Researcher: How does an antibody grip a largely helical surface where acidic and basic side chains sit beside exposed hydrophobic ones? That is the problem this ABM domain-containing protein poses.

The target is: MVIEYIRYQVELSGREAFLAAYTQAAAQLDASPYCLTYQLSECLEEAGQFILRIEWTSAGEHLDGFRKSDLFPAFFAHVKGFFTSIQEMRHYQFIPLHGKKEPAA

The starting Fv is: VH: EVQLVQSGAEVKKPGASVKVSCKASGYTSTSYFMYWVRQAPGQGLEWIGEIFVYFGVTNFNEKFKSRATLTVDTSTSTAYLELSSLRSEDTAVYYCARDPEHDYWGQGTLVTVSS VL: DIQMTQSPSSLSASVGDRVTITCKASQNIDDVVAWFQQKPGKAPKGLIRSADKLESGVPSRFSGSGSGTDFTLTISSLQPEDFATYYCQQYLNFPQTFGQGTKVEIK

Folding the sequences together gives this model.
């Protein structure tokens, strides 16, 4: 299991279009057997900065199983207008250092 | 059945340009990468770059980025590598290959650069 | 750039032998490794991708293993048509890079 982080800097005039594009592109992530989870977050300190966190079964299965499948053209067609807005796109090895606590009621 | 057929051997002088073609046949989709690799005589393989055929998006080995151009003509299913400002060390066999199915390679194009 | 170091650079073997070729990446590349076979005067032929996924039409005597930095190509019972040069490749990061090659020769 690897984690892909994609960080975007989107002009504020394009913010709603960006969110709509990813809402549609999520269907291709849902359809992939190699995508385990995905989460999109916006930076509080800097509006228009986003981070997409995707868990893949492996980096090879992301690159060979998703990026080279028929799902990828459909996925990329939704988000291609934001390609130049990408600031970072990397795979990260999960380090088994994690914790979870129940929130106070 | 996918086949990749490359253009014929070229002899060039230093400083010239060469354009190698790679025609795909047996095709059903443009959702693939075409990548280019070269092999100097008696040497190993060197990755030049790739192009995603559907969108025309390219990635290059920085060594070649200032001199190399990758294009695709989808109407003829033909990919092109153009390499300019040729030097003697550019003498090599140039291969195109289709990704994700790495078993589809062109036959190779010998480019010889000599004065 | 990620360096891919193959070992050995050459080996001699007989038909029927088990052959093992290793490839070491200069950094963690997960499973993003391919293996190729090349015969003299011919284009390379893809054997393995994603470290252990056999390409279509490749005989089952070929197998790949590894993750992280250390990868192995194994030929379980060498056949006459397997005498060739073998290359590993990483394709996680640009530029994509190949190992130096391993020449498998008749003993």
């Amino acid at each position: 299991m690897v984690i892909e982080y994609i960080r975007y800097q989107v002009e504020l005039s394009g913010r709603e279009a960006f969110l709509a594009a990813y809402t549609q592109a999520a269907a291709q992530l849902d359809a992939s057997p190699y995508c385990l989870t995905y989460q999109l977050s916006e930076c509080l300190e800097e509006a228009g900065q986003f981070i997409l966190r995707i868990e893949w079964t492996s980096a090879g299965e992301h690159l060979d199983g998703f990026r080279k499948s028929d799902l990828f053209p459909a996925f990329f067609a939704h988000v291609k207008g934001f390609f130049t807005s990408i600031q970072e796109m990397r795979h990260y090895q999960f380090i088994p250092l994690h914790g979870k606590k129940e929130p106070a009621a | 059945e996918v086949q990749l057929v490359q253009s014929g051997a070229e002899v060039k002088k230093p400083g010239a340009s060469v354009k190698v073609s790679c025609k795909a046949s047996g095709y059903t989709s443009t959702s693939y990468f075409m990548y280019w690799v070269r092999q100097a005589p008696g040497q190993g393989l060197e990755w030049i770059g790739e192009i995603f055929v559907y969108f025309g998006v390219t990635n290059f080995n920085e060594k070649f980025k200032s001199r190399a151009t990758l294009t695709v003509d989808t109407s003829t299913s033909t990919a092109y590598l153009e390499l300019s400002s040729l030097r003697s060390e550019d003498t090599a066999v140039y291969y195109c290959a289709r990704d994700p199915e790495h078993d589809y390679w062109g036959q190779g194009t010998l480019v010889t650069v000599s004065s | 750039d990620i360096q891919m170091t193959q070992s050995p650079s050459s080996l001699s073997a007989s038909v029927g032998d088990r052959v093992t070729i290793t490839c070491k990446a200069s950094q963690n590349i997960d499973d993003v490794v391919a293996w190729f076979q090349q015969k003299p005067g011919k284009a390379p032929k893809g054997l393995i991708r994603s470290a252990d996924k056999l390409e279509s039409g490749v005989p089952s005597r070929f197998s790949g293993s590894g993750s992280g930095t250390d990868f192995t190509l194994t030929i379980s019972s060498l056949q006459p048509e397997d005498f060739a040069t073998y290359y590993c490749q990483q394709y996680l990061n640009f530029p994509q890079t190949f190992g130096q090659g391993t020449k498998v020769e008749i003993k």

Modeller: Every structure and binding outcome here is computed, a judgement of a predicted interface rather than a measurement. H: and L: mark the antibody's heavy and light chains, each numbered sequentially; target residues have no prefix.

Researcher: If H:V57R, H:P100Y and L:R49H were the only differences from the start, would binding remain the same?

Modeller: No, it is predicted to decrease. H:R57 rests against F83 and H:Y100 adds a hydrogen bond to D70, but L:H49 trades a salt bridge with D64 for a hydrogen bond. Losing that charge pair may outweigh the gains.

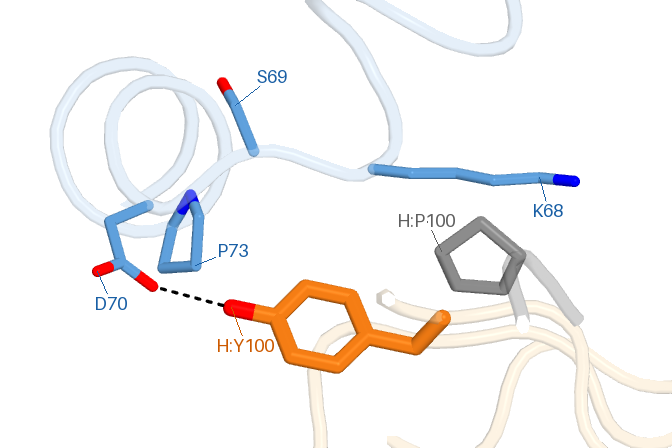
H:P100Y near K68, D70 and P73, with the old side chain overlaid in gray, the new in orange and target residues in blue. In every panel, a dashed line is a polar contact in that particular model; the text counts only contacts that most of the models share.

Researcher: Briefly: H:F52K with L:Y91F, and binding?

Modeller: They impair it, in the prediction. H:K52 gives up hydrophobic contact with F72, while L:F91 gains L63 but cannot hydrogen-bond to D64. Contacts with K80, V2 and H91 also disappear.

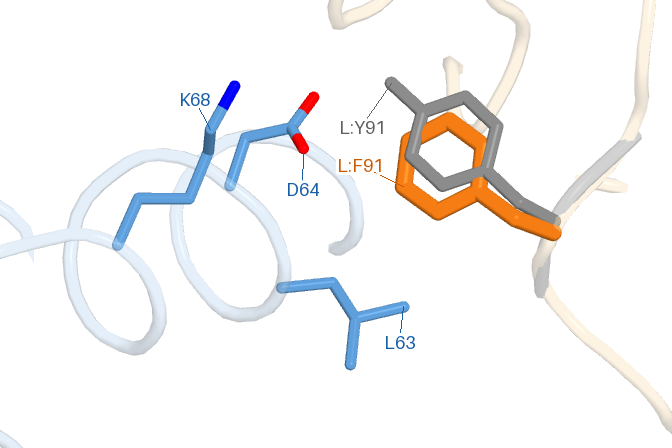
L:Y91F beside L63, D64 and K68.

Researcher: Rate H:P100S with H:E101W as a modification to binding.

Modeller: Beneficial, the prediction says, so this becomes the current lead. In CDR-H3, H:W101 lies against G65, where glutamate has no steady partner, and H:S100 eases away from K68. The added packing may explain the gain.

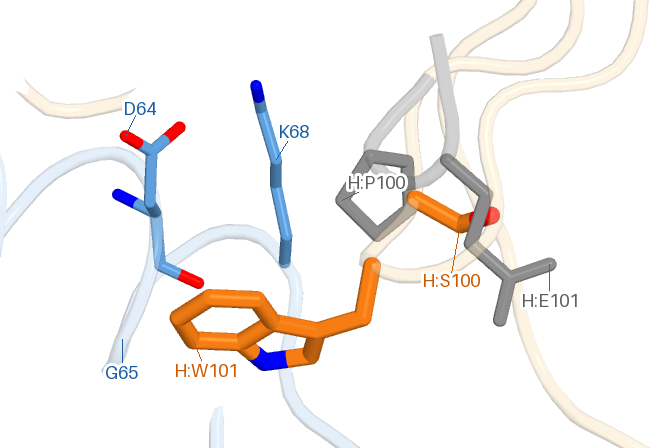
H:E101W and H:P100S near D64, G65 and K68.

Researcher: Is the interaction likely to be reinforced by H:S100D, L:D31G and L:Y91F?

Modeller: No, it is predicted to be severely undermined. No reliable pose emerges, so the new contacts are unknown. In the current lead, L:D31 hydrogen-bonds to S58 and the G60 backbone, and L:Y91 to D64; removing those polar groups is a plausible cause.

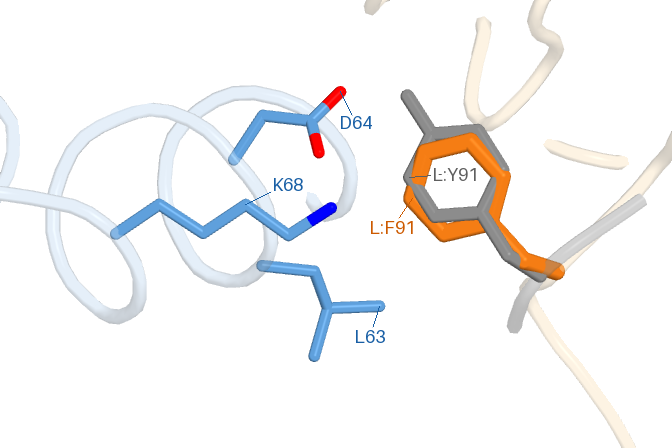
L:Y91F with L63, D64 and K68.

Researcher: Should I expect L:K53Y and L:Y91F to leave binding intact, or change it?

Modeller: Expect a change for the worse. The salt bridge from L:K53 to E61 goes, and tyrosine finds no lasting partner. L:F91 again exchanges the D64 hydrogen bond for L63 contact. L:R49 gains a bridge to D64, apparently without compensating.

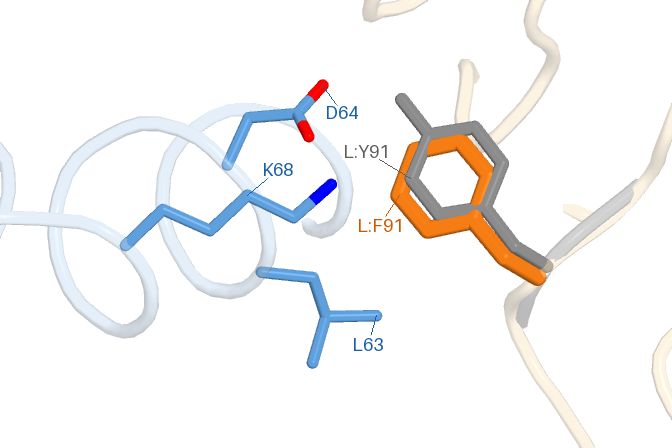
L:Y91F near L63, D64 and K68.

Researcher: If only H:T30N, L:N28L and L:S50L differed from the current lead, would binding hold steady?

Modeller: No, computed binding falls sharply. The leucines cannot replace the side-chain hydrogen bonds from L:N28 to Q93 or from L:S50 to D64 and the G60 backbone. L:L50 presses on G60, E61 and D64, and L:K53 loses its E61 bridge. Neither H:T30 nor H:N30 makes steady contact.

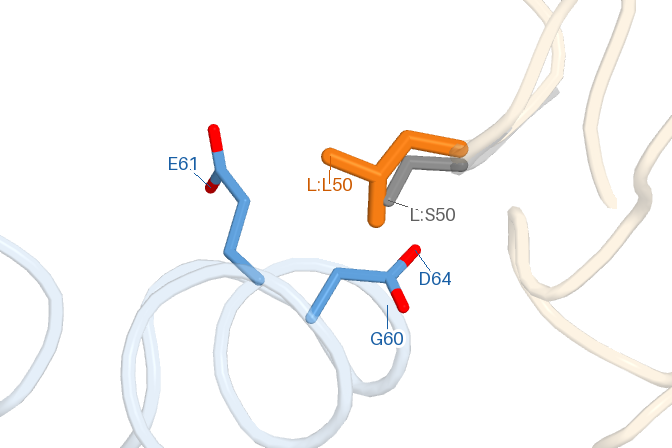
L:S50L beside G60, E61 and D64.

Researcher: Briefly: H:F52L, L:V32A and L:Y91F?

Modeller: They improve predicted binding, and all are carried forward. H:L52 keeps F72 and F76. The smaller L:A32 withdraws from A59 and L63, while L:F91 covers G60, L63 and D64. H:E50 gains a salt bridge to R67 and H:F55 adds P73 and A77, though L:S50 loses its backbone bond to D64. Since L:Y91F also appears in losing rounds, context seems to matter; perhaps alanine makes room for the ring.

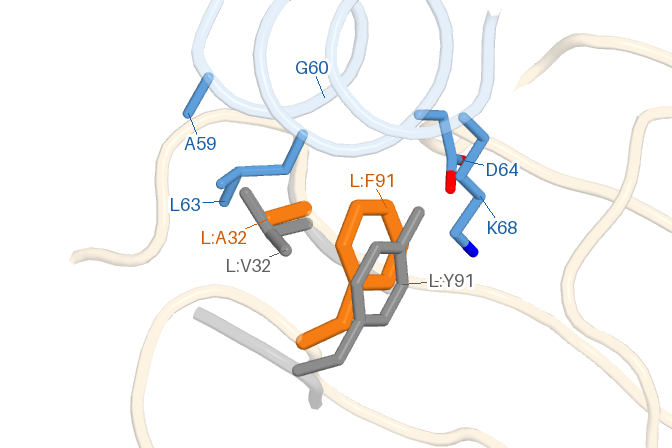
L:Y91F and L:V32A near A59, G60, L63 and D64.

Researcher: How would you rate H:F33Y, L:D30T and L:R49D?

Modeller: Very harmful to modelled binding. L:D49 puts a negative charge beside D64, probably turning attraction into repulsion. L:T30 loses the hydrogen bond to the A59 backbone, and H:E50 loses its R67 bridge. H:Y33 retains contact with R67 and F72.

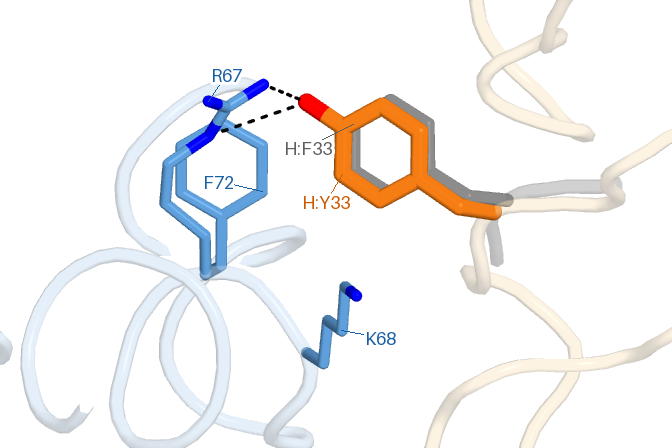
H:F33Y beside R67, K68 and F72.

Researcher: Are H:N59R, L:D30E and L:F91L likely to reinforce the interaction?

Modeller: No, the prediction is much weaker binding. L:E30 preserves the A59 backbone bond but shifts its packing from V2 to S58, and H:R59 only grazes F83 and M89. L:L91 loses the ring's close fit against G60, L63 and D64, a likely cost despite added A59 contacts nearby.

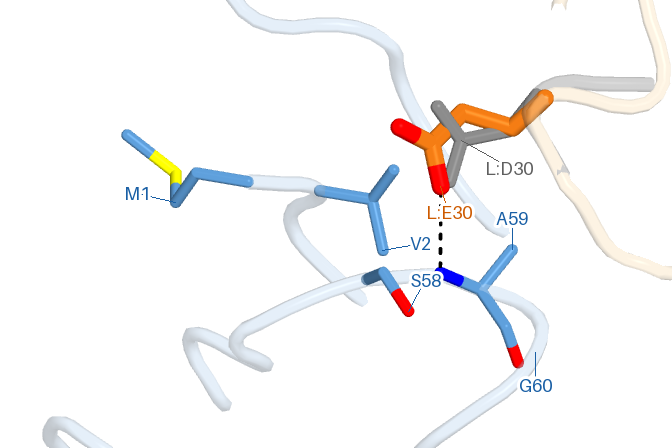
L:D30E near V2, S58 and A59.

Researcher: Would H:S31Y, H:D99Y and L:S50H leave binding intact, or change it?

Modeller: They should leave predicted binding about intact, and the current lead stays. H:Y99 still touches K68 but forfeits the salt bridge. H:Y31 gains P73, and L:H50 adds packing on E61 and D64 while keeping the D64 hydrogen bond. Gains and losses may cancel.

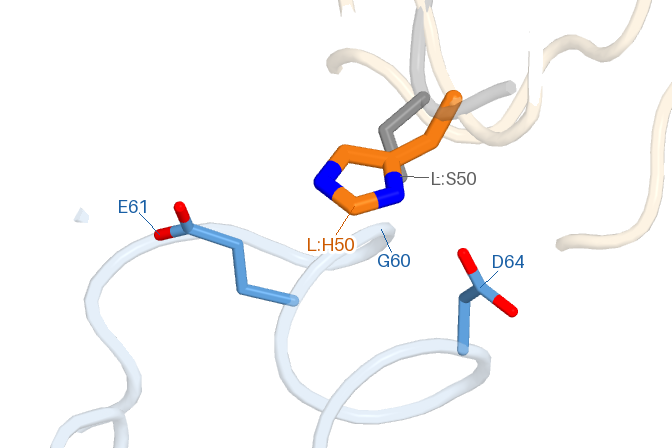
L:S50H beside G60, E61 and D64.

Researcher: With H:Y32L, L:F91M and L:L92F as the only differences, would binding remain the same?

Modeller: No, it is expected to decrease. Flexible L:M91 merely brushes L63 and D64, where the ring sits closely. L:F92 meets A59 and L63 instead of the target's H91. H:L32, like the tyrosine, has no steady contact.

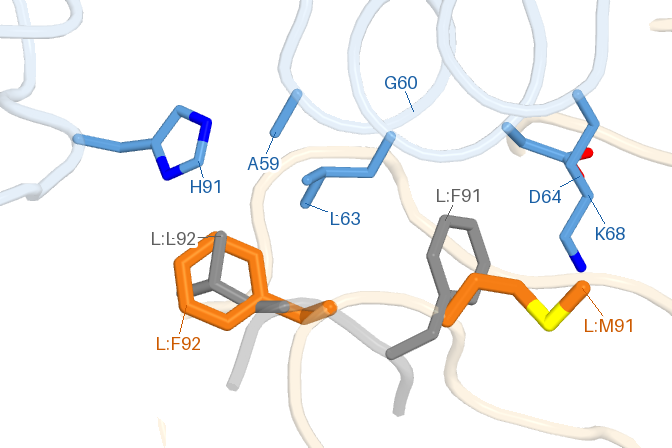
L:L92F and L:F91M near A59, L63, D64 and H91.

Researcher: In short: H:E50W, H:V57A and L:D31Y, and binding?

Modeller: They greatly impair it in the prediction, leaving no trustworthy pose. The replaced residues all have roles: H:E50 pairs with R67, H:V57 touches F76 and F83, and L:D31 hydrogen-bonds to S58 and G60. Any of these losses could contribute.

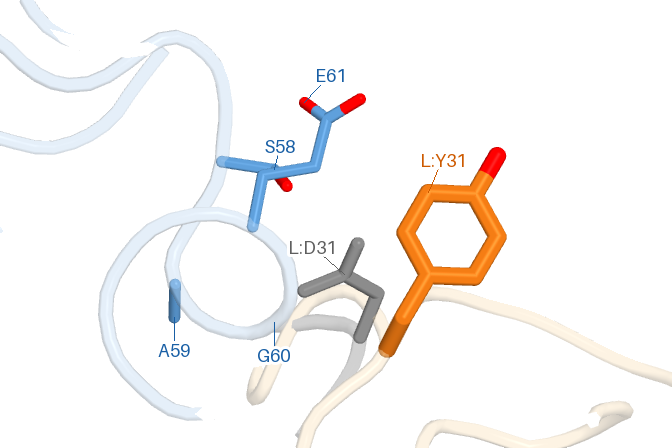
L:D31Y with S58, A59, G60 and E61.

Researcher: Rate H:W101E, H:H102G and L:R49K.

Modeller: Beneficial to computed binding, giving a new current lead. L:K49 keeps the D64 salt bridge without arginine's closeness to the positive K68. H:F33 now touches K68, and H:S100 hydrogen-bonds to its backbone, perhaps because H:G102, itself without steady contact, lets the loop adjust. H:W101 has no stable partner by this stage, so restoring glutamate may cost little, although it lies near the acidic D70.

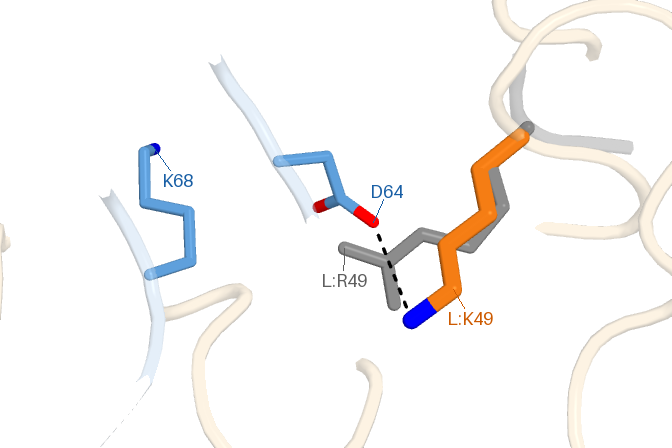
L:R49K near D64 and K68.

Researcher: Is the interaction likely to be reinforced by H:F55L, H:N59Y and L:F91I?

Modeller: No, it is predicted to be undermined. H:L55 keeps F76 and K80 but loses P73 and A77, and L:I91 retains only L63. L:K49 also loses its D64 bridge. H:Y59 reaches F83, seemingly too little to offset two lost rings.

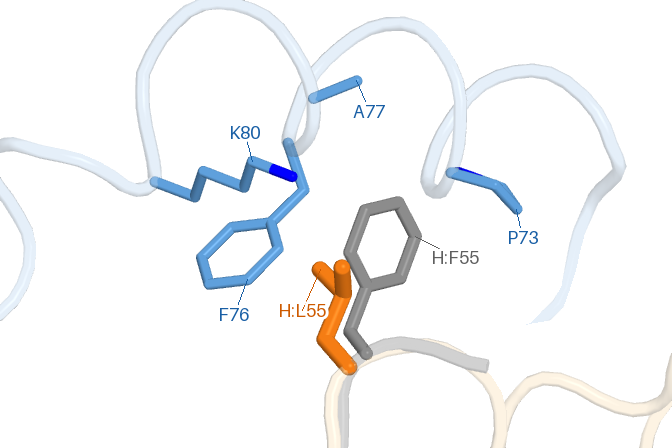
H:F55L beside P73, F76, A77 and K80.

Researcher: Should I expect L:A32Y and L:F94L to change binding?

Modeller: Expect it to become far worse. The complex cannot be placed with confidence. L:A32 only skims A59 and G60, and L:F94 skims R67, so lost contacts explain little. Tyrosine may simply be too large for the space.

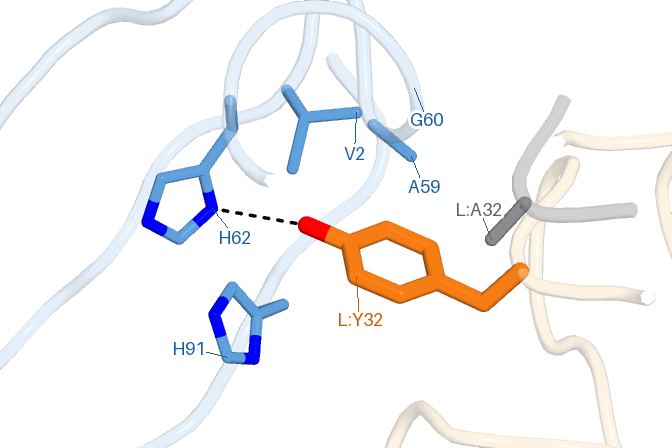
L:A32Y with V2, A59, G60 and H62.

Researcher: If H:E101A, L:K49R and L:F91Y were the only substitutions, would binding stay the same?

Modeller: No, modelled binding decreases. H:A101 removes the like charge near D70, but L:R49 brings one back near K68, which loses its contacts with H:F33 and H:S100. L:Y91 covers the same residues as phenylalanine without gaining a hydrogen bond.

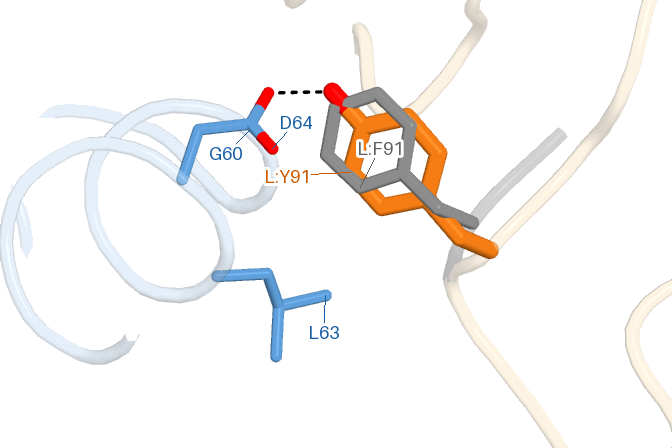
L:F91Y beside G60, L63 and D64.

Researcher: Briefly: H:L52Y, H:S100I and H:D103G?

Modeller: They impair predicted binding. H:Y52 adds F72, but H:I100 loses the bond to the K68 backbone, and H:D99 and L:K49 lose packing on K68 and D64 respectively. Neither H:D103 nor H:G103 makes steady contact, so any effect there is probably indirect.

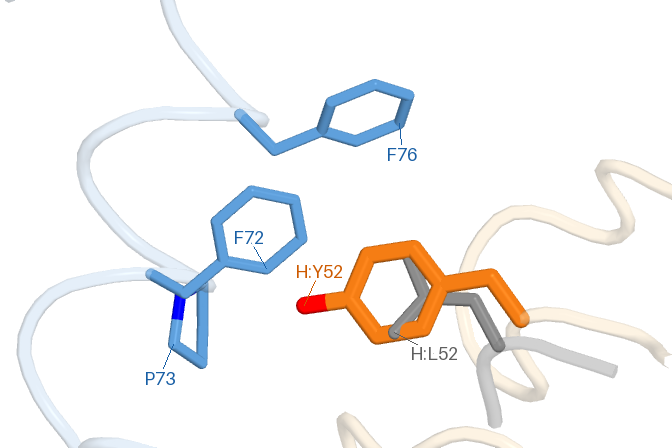
H:L52Y near F72, P73 and F76.

Researcher: Rate H:L52Y, L:K53T and L:F91Y.

Modeller: Harmful, according to the prediction. L:T53 abandons the E61 salt bridge, H:Y52 exchanges F76 for F72, and H:S100 loses its K68 bond. L:Y91 does hydrogen-bond to D64, apparently without making up the difference.

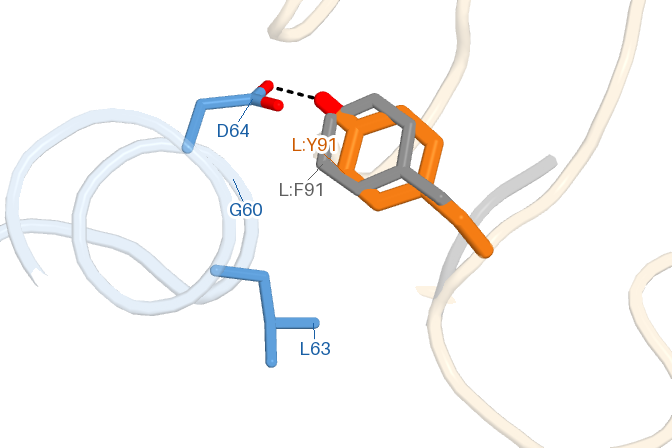
L:F91Y with G60, L63 and D64.

Researcher: Which design comes out best overall?

Modeller: The one carrying H:F52L, H:P100S, H:H102G, L:V32A, L:R49K and L:Y91F, with H:E101 restored. It is predicted to bind far better than the start.

Its sequence is: VH: EVQLVQSGAEVKKPGASVKVSCKASGYTSTSYFMYWVRQAPGQGLEWIGEILVYFGVTNFNEKFKSRATLTVDTSTSTAYLELSSLRSEDTAVYYCARDSEGDYWGQGTLVTVSS VL: DIQMTQSPSSLSASVGDRVTITCKASQNIDDAVAWFQQKPGKAPKGLIKSADKLESGVPSRFSGSGSGTDFTLTISSLQPEDFATYYCQQFLNFPQTFGQGTKVEIK

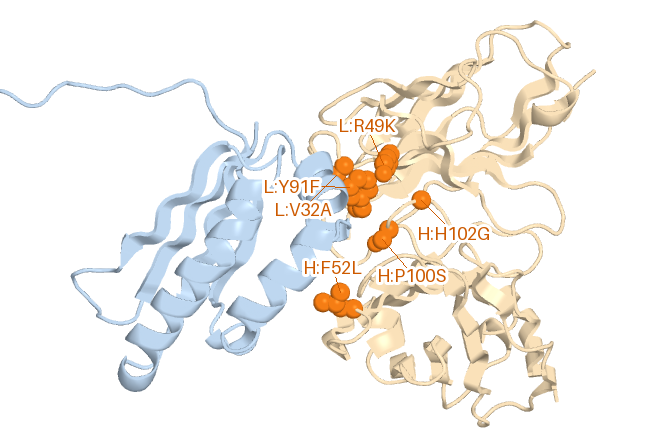
The whole final complex, with the target pale blue, the binder pale orange and side chains that differ from the start as orange spheres.

Researcher: What does this target want from a binder?

Modeller: Every round combines substitutions, so individual preferences are inferences. The predictions favor complementary charges along the helical surface: L:K53 for E61, L:K49 for D64 and H:E50 for R67. H:D99 pairs with K68, though that bridge appears replaceable. They also favor compact hydrogen-bonding side chains at L:N28, L:D30, L:D31, L:S50 and H:S100, with histidine seemingly tolerated in place of L:S50.

For packing, they favor phenylalanine at L:F91 over G60, L63 and D64, accompanied by a small L:A32. Hydrophobic H:F33, H:L52, H:F55 and H:V57 cover the patch formed by F72, P73, F76 and F83.

They argue against an acid replacing L:K49, non-aromatic replacements for L:F91, a bulky residue replacing L:A32, and giving up the hydrogen bonds around S58, A59 and G60.